# An antibody Fv against the molybdopterin synthase catalytic subunit

The site on this bacterial molybdopterin synthase catalytic subunit posed a mixed chemical problem. A tyrosine, a tryptophan, a proline and a methionine offered nonpolar surface, but they lay among glutamates, lysines and exposed backbone. A binder had to cover the greasy parts without leaving polar groups buried and unpaired.

Target sequence: MIAEITRAKIDGWRFDLRAHPQPQAGAEVVFTGVVRDTEGGRRIGALVYEHYEGMAQKELEKLALGAAERFGILDLRCVHRVGVIPVHEAAIVVLVRSKHRAEGFAAASWFMDRLKEVVPIWKTGSREA

Starting Fv: VH: EVQLQQSGPELVRPGASMKISCKASGYTLTNSFSNWVKQSHGKNLEWIGLIFLAKGGTSYNQKFKGKATLTVDKSSSTAYMELLSLTSEDSAVYYCARLYYNVNKGFRFVYWGQGTTLTVSS VL: QAVVTQESALTTSPGETVTLTCRSSTGAVTTSNYANWVQEKPDHLFTGLIGGTSNRLPGVPARFSGSLIGDKAALTITGAQTEDEAIYFCALDYSSTWVFGGGTKLTVL

Folding the sequences together gives this model.
């Protein structure tokens, strides 16, 4: 299980999937959270994210391990971007590897819900289009 | 400005649990953390933990894991600390404090509550 | 765990410059510890002074400044006033785990 927070662009992060092989996996579920062109009914050019360094990392790692325990998945990898994130760029990428698809989808959904509920990564503003 | 109003003083018996509230007025805080601090005799301050008000994630002083539980009610803008299995060592004044983050200014303890005196009588 | 150490007491006079220090048991204090300084006056009145090492909070008099001096965080009062008689606590962050110092009692005679 790996969780990372970065200010770097993460579009294409999933290109590293093959560098970490999982021969028992029959399913890979990838979720990409992308910045939309509207926020609160207004057009925007970017979202701004900040985080509590240290705490955010610890909470993400806890959720990744919790997903493995709860759903019996083989692997969960996550990269969350912080800073100024332009429209159409990825804010988060989550990869789940599992024997079968059902637990993979369940783990990805649960992880994202818990991340939004407890992890101290938050929006501080937006930039105009 | 934000004002922090804590619940009043409490007298409780050993073994009981109790919950201290900390209500903030007039804020929407995405980068704000409610912190809890214990002040014992001799002026010592011990940090108990914090809770991320926007989401509810927590961080605890290892010493207080299992003793303190932090929660937030976003609809009432109220943070809570529950103390479990009280003993005479838990008698102290407890403060809430709001920790704010700004990328240029860092983390800052901007507002403090008035304190809540807890007395655990035997 | 980390221990944060402050002078137990300091005495100064009105108009003098006094510096309070805040030491970490884990090594040099850096900006990543986000040093905070908090004033306690009678009736358990806590007021934030400095956060993020050097950032004066709104309404705090300009005579209060925060810095790093050597391997410590420091609170400097330039031109101390009688109303500055109080207890001053520093707090350091260790990746979301805060530690308060023991406090410095400042007497202004």

All structures were computed, and every verdict on binding came from a prediction of the interface, not a measurement. Binder residues carry VH or VL and are numbered sequentially along each chain, not by an antibody scheme; residues without a chain label are the target's. Each mutant was made from, and compared with, the best design so far, called the reference.

## The rim of the interface

The first mutant was VH N31M+K55E. VH Asn31 had packed on Trp122, while VH Lys55 lay against Lys116, Glu117 and Val118 and hydrogen-bonded to the backbone of Val119 and Ile121. Introducing the pair lowered predicted affinity sharply. No reliable pose emerged. Glutamate cannot donate hydrogen bonds to backbone carbonyls and might be repelled by Glu117, though the methionine could also have contributed.

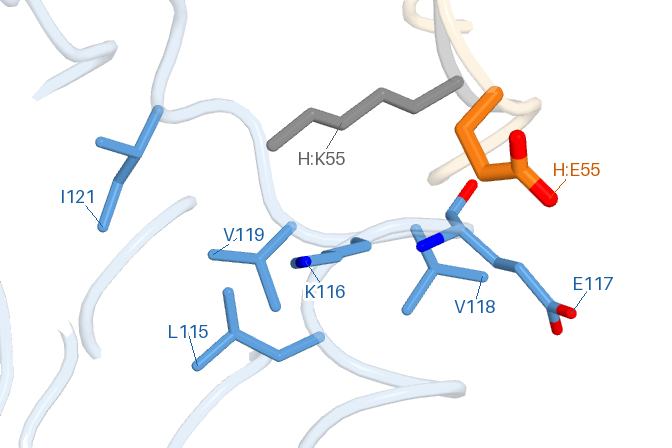
VH K55E overlaid on the reference pose near Lys116 to Val119 and Ile121, with the old side chain gray, the new one orange and target residues blue. These views use one predicted model apiece and draw its polar contacts as dashes; the discussion ignores those that don't recur across predictions.

VH Y101I + VL S96G altered both CDR3 loops. VH Tyr101 had rested on Glu50 and Trp122, and VL Ser96 on Tyr52 and Met55. The mutations yielded a tighter predicted binder, which became the reference. VH Ile101 packed on Tyr52 and Trp122, while VL Gly96 only grazed the target. VH Leu99 now reached Tyr52, VL Tyr34 hydrogen-bonded to Glu53 and VL Ser95 met Gly54, although VH Lys55 left Val118. Smaller residues may have let the loops settle around Tyr52, but neither mutation was tested alone.

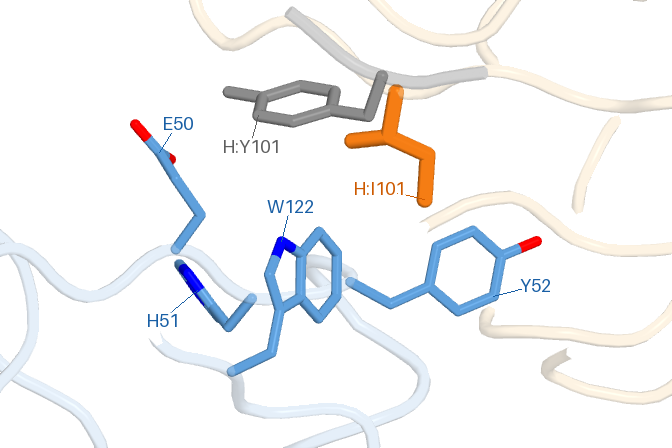
VH Y101I with Glu50, His51, Tyr52 and Trp122.

## The surface around Pro120, Trp122 and Tyr52

In VH F33P+S59I, the phenylalanine being replaced had spanned Tyr52, Pro120 and Trp122, and the serine had touched Met55. Once these mutations were introduced, the Fv became a much weaker binder in the model. Its placement on the target was uncertain. Proline probably could not cover the same surface as the ring, and it may have distorted CDR-H1.

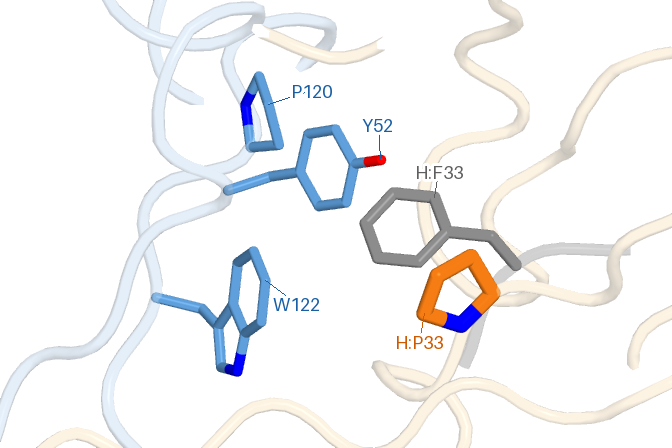
VH F33P with Tyr52, Pro120 and Trp122.

VH F52V + VL Y34W replaced a ring that lay on Pro120 and Trp122 and a tyrosine that hydrogen-bonded to Glu53. The binder bearing them was predicted to engage the target far less tightly than the reference. It had no dependable pose. Valine offers less reach than phenylalanine and tryptophan lacks the tyrosine hydroxyl, so either change could have been responsible.

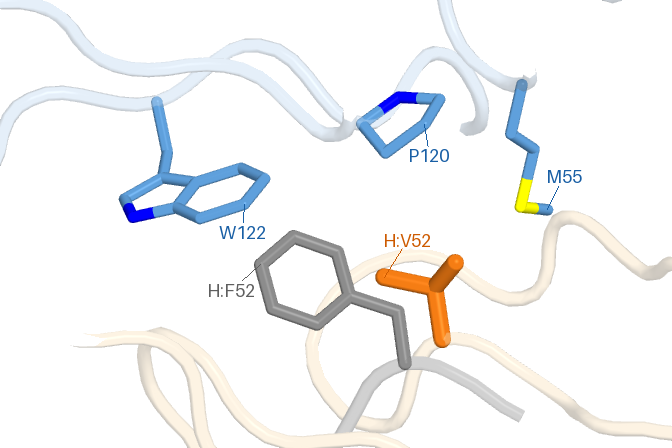
VH F52V with Met55, Pro120 and Trp122.

VH F52K+L99V changed the same ring, along with the leucine that packed on Tyr52. Introducing them greatly reduced computed affinity. The model could not settle on a complex. A likely difficulty was placing a charge on a nonpolar patch, beside VH Lys55, while also shortening a contact with Tyr52.

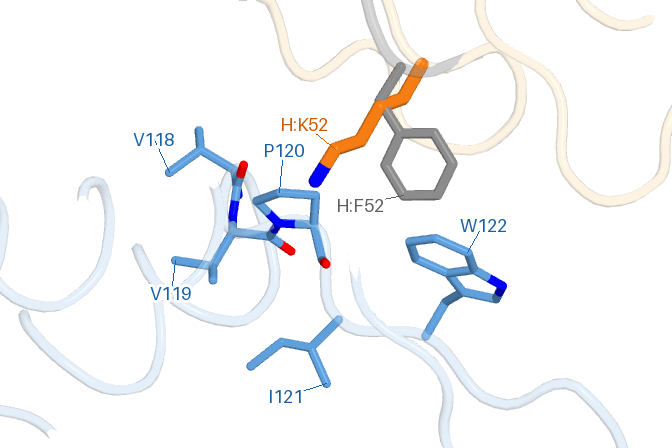
VH F52K overlaid on the reference pose, with Val118 through Trp122.

VH F107Y + VL G96N involved a phenylalanine that packed on Tyr52 and a glycine that brushed Tyr52 and Met55. Applied to the reference, the pair gave a far looser predicted binder. No trustworthy structure was obtained. Both mutations added polar bulk near Tyr52, where there may have been neither room nor hydrogen-bond partners for it.

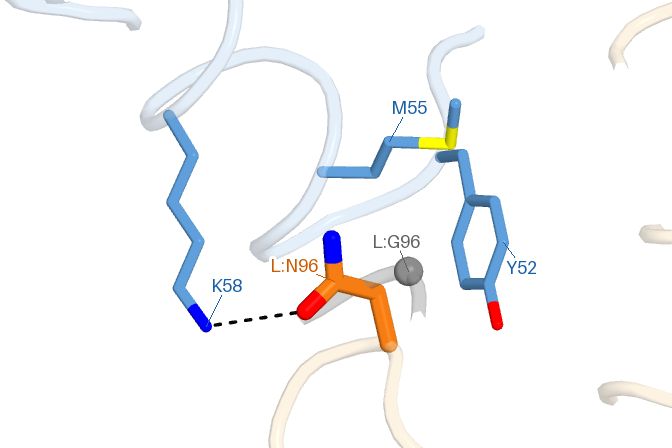
VL G96N with Tyr52, Met55 and Lys58.

VH S59I+L99A exchanged the serine on Met55 and the leucine on Tyr52. With these in place, the Fv became a weaker predicted binder. VH Ile59 still touched Met55 and VH Phe52 gained Val119, but VH Ala99 made no consistent contact, and the bond from VL Tyr34 to Glu53 disappeared. Lost packing on Tyr52 was a plausible cause. Because VH S59I allowed a defined pose here, the proline looked the likelier culprit in VH F33P+S59I.

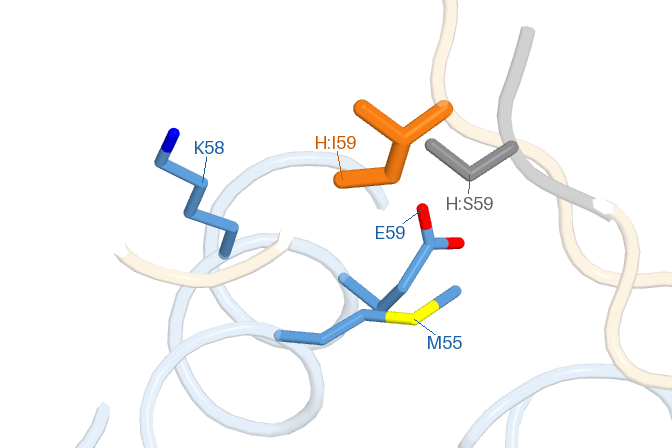
VH S59I with Met55, Lys58 and Glu59.

VH N31M+F52Y changed two neighbors of Trp122, the second of which also packed on Pro120. This mutant was modelled to engage the target much less tightly than the reference. Its binding mode was unresolved. Even an added hydroxyl might have fitted this nonpolar patch poorly, but VH N31M had also been in an earlier mutant that lost its pose, so the cause remained open.

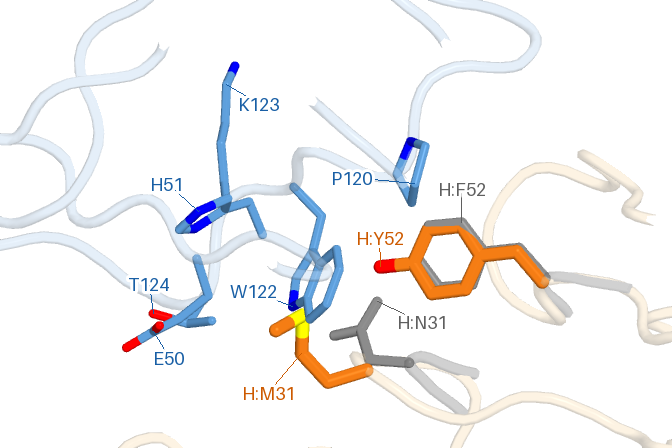
VH F52Y and VH N31M overlaid on the reference pose, with Glu50, His51, Pro120 and Trp122 through Thr124.

VH I101Y + VL D93V restored the original tyrosine in place of the isoleucine on Tyr52 and Trp122, and removed an aspartate that packed against and hydrogen-bonded to Tyr52. Introducing both cut predicted affinity steeply. No convincing complex was found. The starting design had docked with VH Tyr101, so suspicion fell mainly on valine, which cannot accept a hydrogen bond from the Tyr52 hydroxyl.

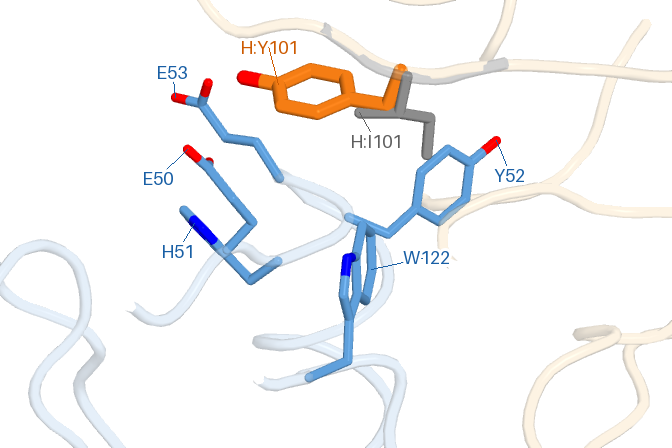
VH I101Y overlaid on the reference pose, with Glu50 through Glu53 and Trp122.

VH F52L+L99P returned to the ring on Pro120 and Trp122 and the leucine on Tyr52. The combination yielded a much looser binder in the prediction. The Fv could not be positioned with confidence. Leucine kept the nonpolar character but not the flat face, and proline may have bent the base of CDR-H3. No replacement of VH Phe52 had fared well, although each came with another mutation.

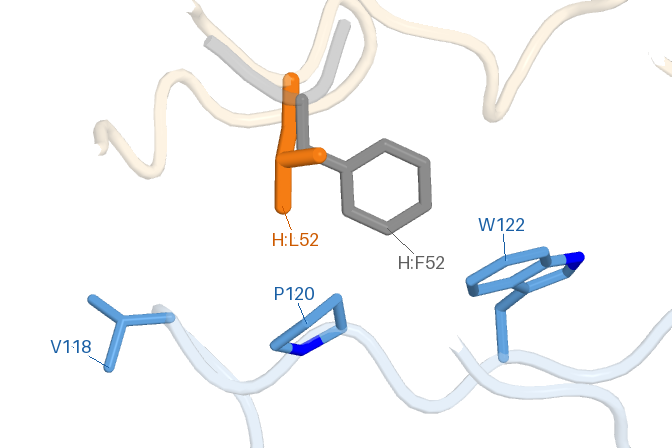
VH F52L overlaid on the reference pose, with Val118, Pro120 and Trp122.

VH F107M, on its own, replaced a ring that packed on Tyr52. Once it was introduced, the Fv became a tighter predicted binder, and this mutant took over as the reference. VH Met107 also packed on Tyr52 and no other contact changed, so the contacts did not explain the gain. A flexible, nonpolar chain may have fitted this space better than either phenylalanine or tyrosine.

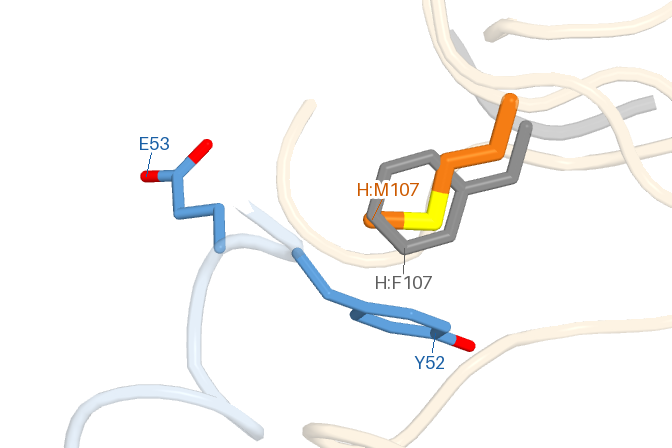
VH F107M with Tyr52 and Glu53.

## The CDR-H2 and CDR-L3 flanks

VH G57A+T58H changed residues that had only skimmed Val118 and Met55, respectively. The binder bearing them was predicted to engage the target more tightly, and it became the reference. VH Ala57 packed on Pro120, and VH Gly56 formed a backbone-to-backbone hydrogen bond with Glu117, while VH His58 remained marginal. VH Phe52 gave up Pro120 and VH Lys55 gave up Lys116. The added methyl may have reseated the loop, though a role for histidine was not excluded.

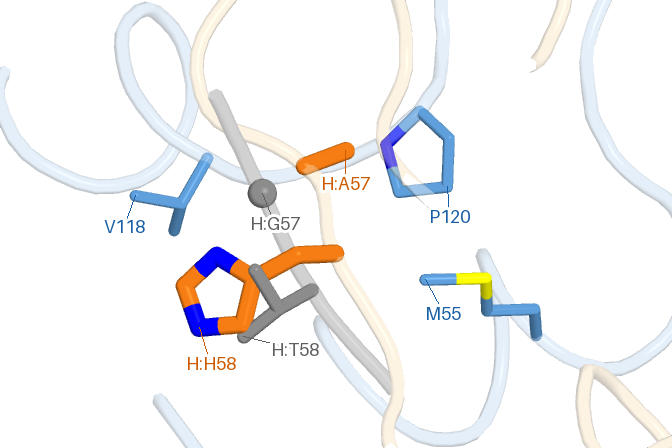
VH G57A and VH T58H with Met55, Val118 and Pro120.

VL S95A removed the hydroxyl from a serine that packed on Gly54 and Lys58 and hydrogen-bonded to Lys58 through its backbone. Introducing it left predicted affinity about the same, and the reference was kept. VL Ala95 made the same contacts, as might be expected when a hydrogen bond uses the main chain.

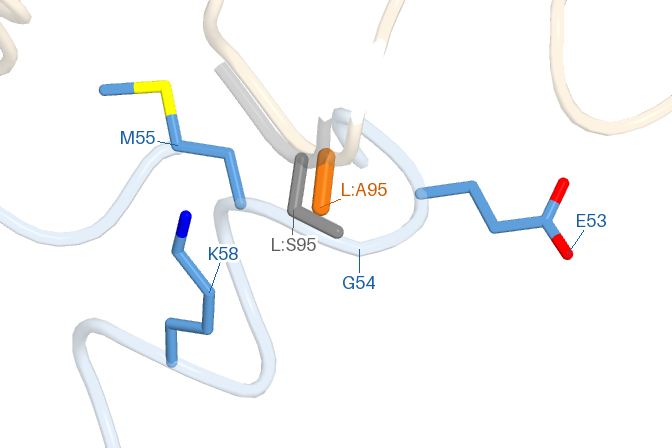
VL S95A with Glu53, Gly54, Met55 and Lys58.

VH A57G+R108E removed the methyl on Pro120 and reversed the charge of an arginine with no lasting target contact. These mutations produced a far looser predicted binder. VH Gly57 merely brushed Glu117 and Val118, and VH Glu108 stayed off the target. VH Phe52 regained Pro120 and VH Lys55 packed on and bonded to Lys116, but VH Leu50 lost Tyr52 and VH Ser59 lost Met55. This fitted a useful role for alanine, although the charge reversal may have disturbed CDR-H3 indirectly.

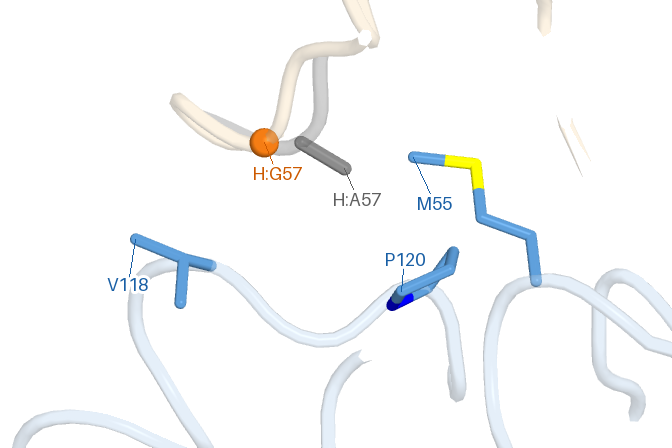
VH A57G with Met55, Val118 and Pro120.

VH L99R + VL G96T replaced the leucine on Tyr52 and the glycine at the edge of Tyr52 and Met55. Once they were introduced, the Fv became a much weaker binder by prediction. VH Arg99 hardly reached Tyr52, while VL Thr96 packed on Met55. VL Asp93 stopped packing on Tyr52, and VL Ser95 lost Gly54 and its bond to Lys58. New contacts from VH Phe52 to Pro120 and VH Lys55 to Val118 did not compensate. Arginine probably suited the nonpolar space poorly, and threonine may have displaced CDR-L3.

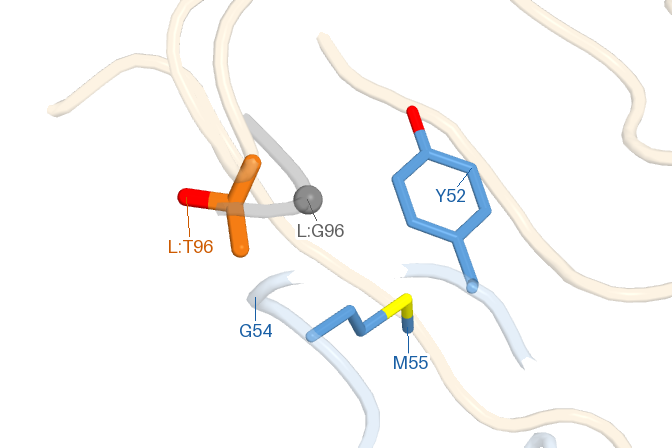
VL G96T with Tyr52, Gly54 and Met55.

VL D93Y+G96M enlarged both the aspartate bonded to Tyr52 and that same glycine. The mutant was expected to engage the target far less tightly than the reference. VL Tyr93 packed on Tyr52 but hydrogen-bonded to the Glu53 backbone instead. VL Met96 bonded to Tyr52 through its backbone and packed on Tyr52, Gly54, Met55 and Lys58. VH Phe52 gained Pro120 and VH Lys55 gained Lys116 and Val118, yet VH Phe33 lost Pro120, VH Leu50 lost Met55 and VH Gly56 lost its bond to Glu117. The bulk apparently shifted the Fv, and the new contacts did not repay those it cost.

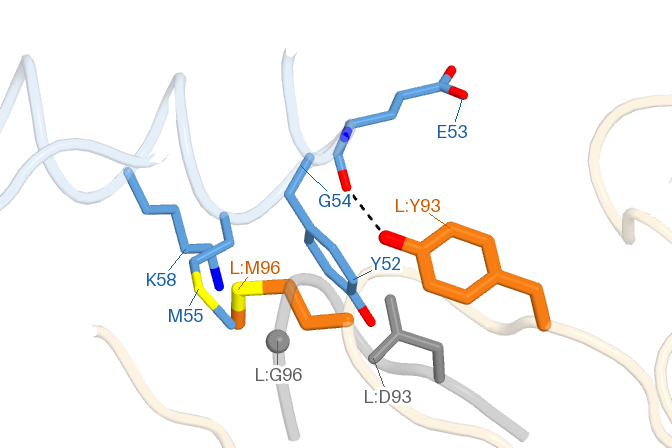
VL G96M and VL D93Y with Tyr52 through Met55 and Lys58.

## The whole interface

The best design carried VH G57A+T58H+Y101I+F107M and VL S96G. It was predicted to bind far better than the starting Fv, with a confidently modelled interface.

Final Fv: VH: EVQLQQSGPELVRPGASMKISCKASGYTLTNSFSNWVKQSHGKNLEWIGLIFLAKGAHSYNQKFKGKATLTVDKSSSTAYMELLSLTSEDSAVYYCARLYINVNKGMRFVYWGQGTTLTVSS VL: QAVVTQESALTTSPGETVTLTCRSSTGAVTTSNYANWVQEKPDHLFTGLIGGTSNRLPGVPARFSGSLIGDKAALTITGAQTEDEAIYFCALDYSGTWVFGGGTKLTVL

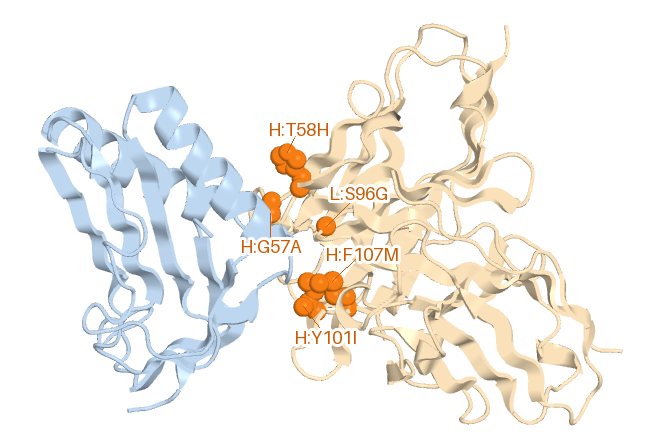
The final complex, with the target pale blue, the binder pale orange and side chains that differ from the start as orange spheres.

The predictions favored enclosing Tyr52 in nonpolar side chains: VH Phe33, VH Leu50, VH Leu99, VH Ile101 and VH Met107, with VL Asp93 and VL Trp98 supplying hydrogen bonds. Only the methionine was shown to help on its own. At Trp122, they favored retaining the rings of VH Phe33 and VH Phe52 alongside VH Asn31, with a small VH Ala57 against Pro120.

At the edges, the favored design kept VH Lys55 as a donor to the Val119 and Ile121 backbone, VH Gly56 against Glu117 and VL Tyr34 bonded to Glu53. VL position 95 accepted serine or alanine, while VL position 96 did best as glycine.

The predictions argued against added bulk in CDR-L3, charged or shorter residues at VH position 99, proline at contact positions, an acid at VH position 55 and loss of VL Asp93. These cautions all came from paired mutations, so each is an inference rather than an isolated effect.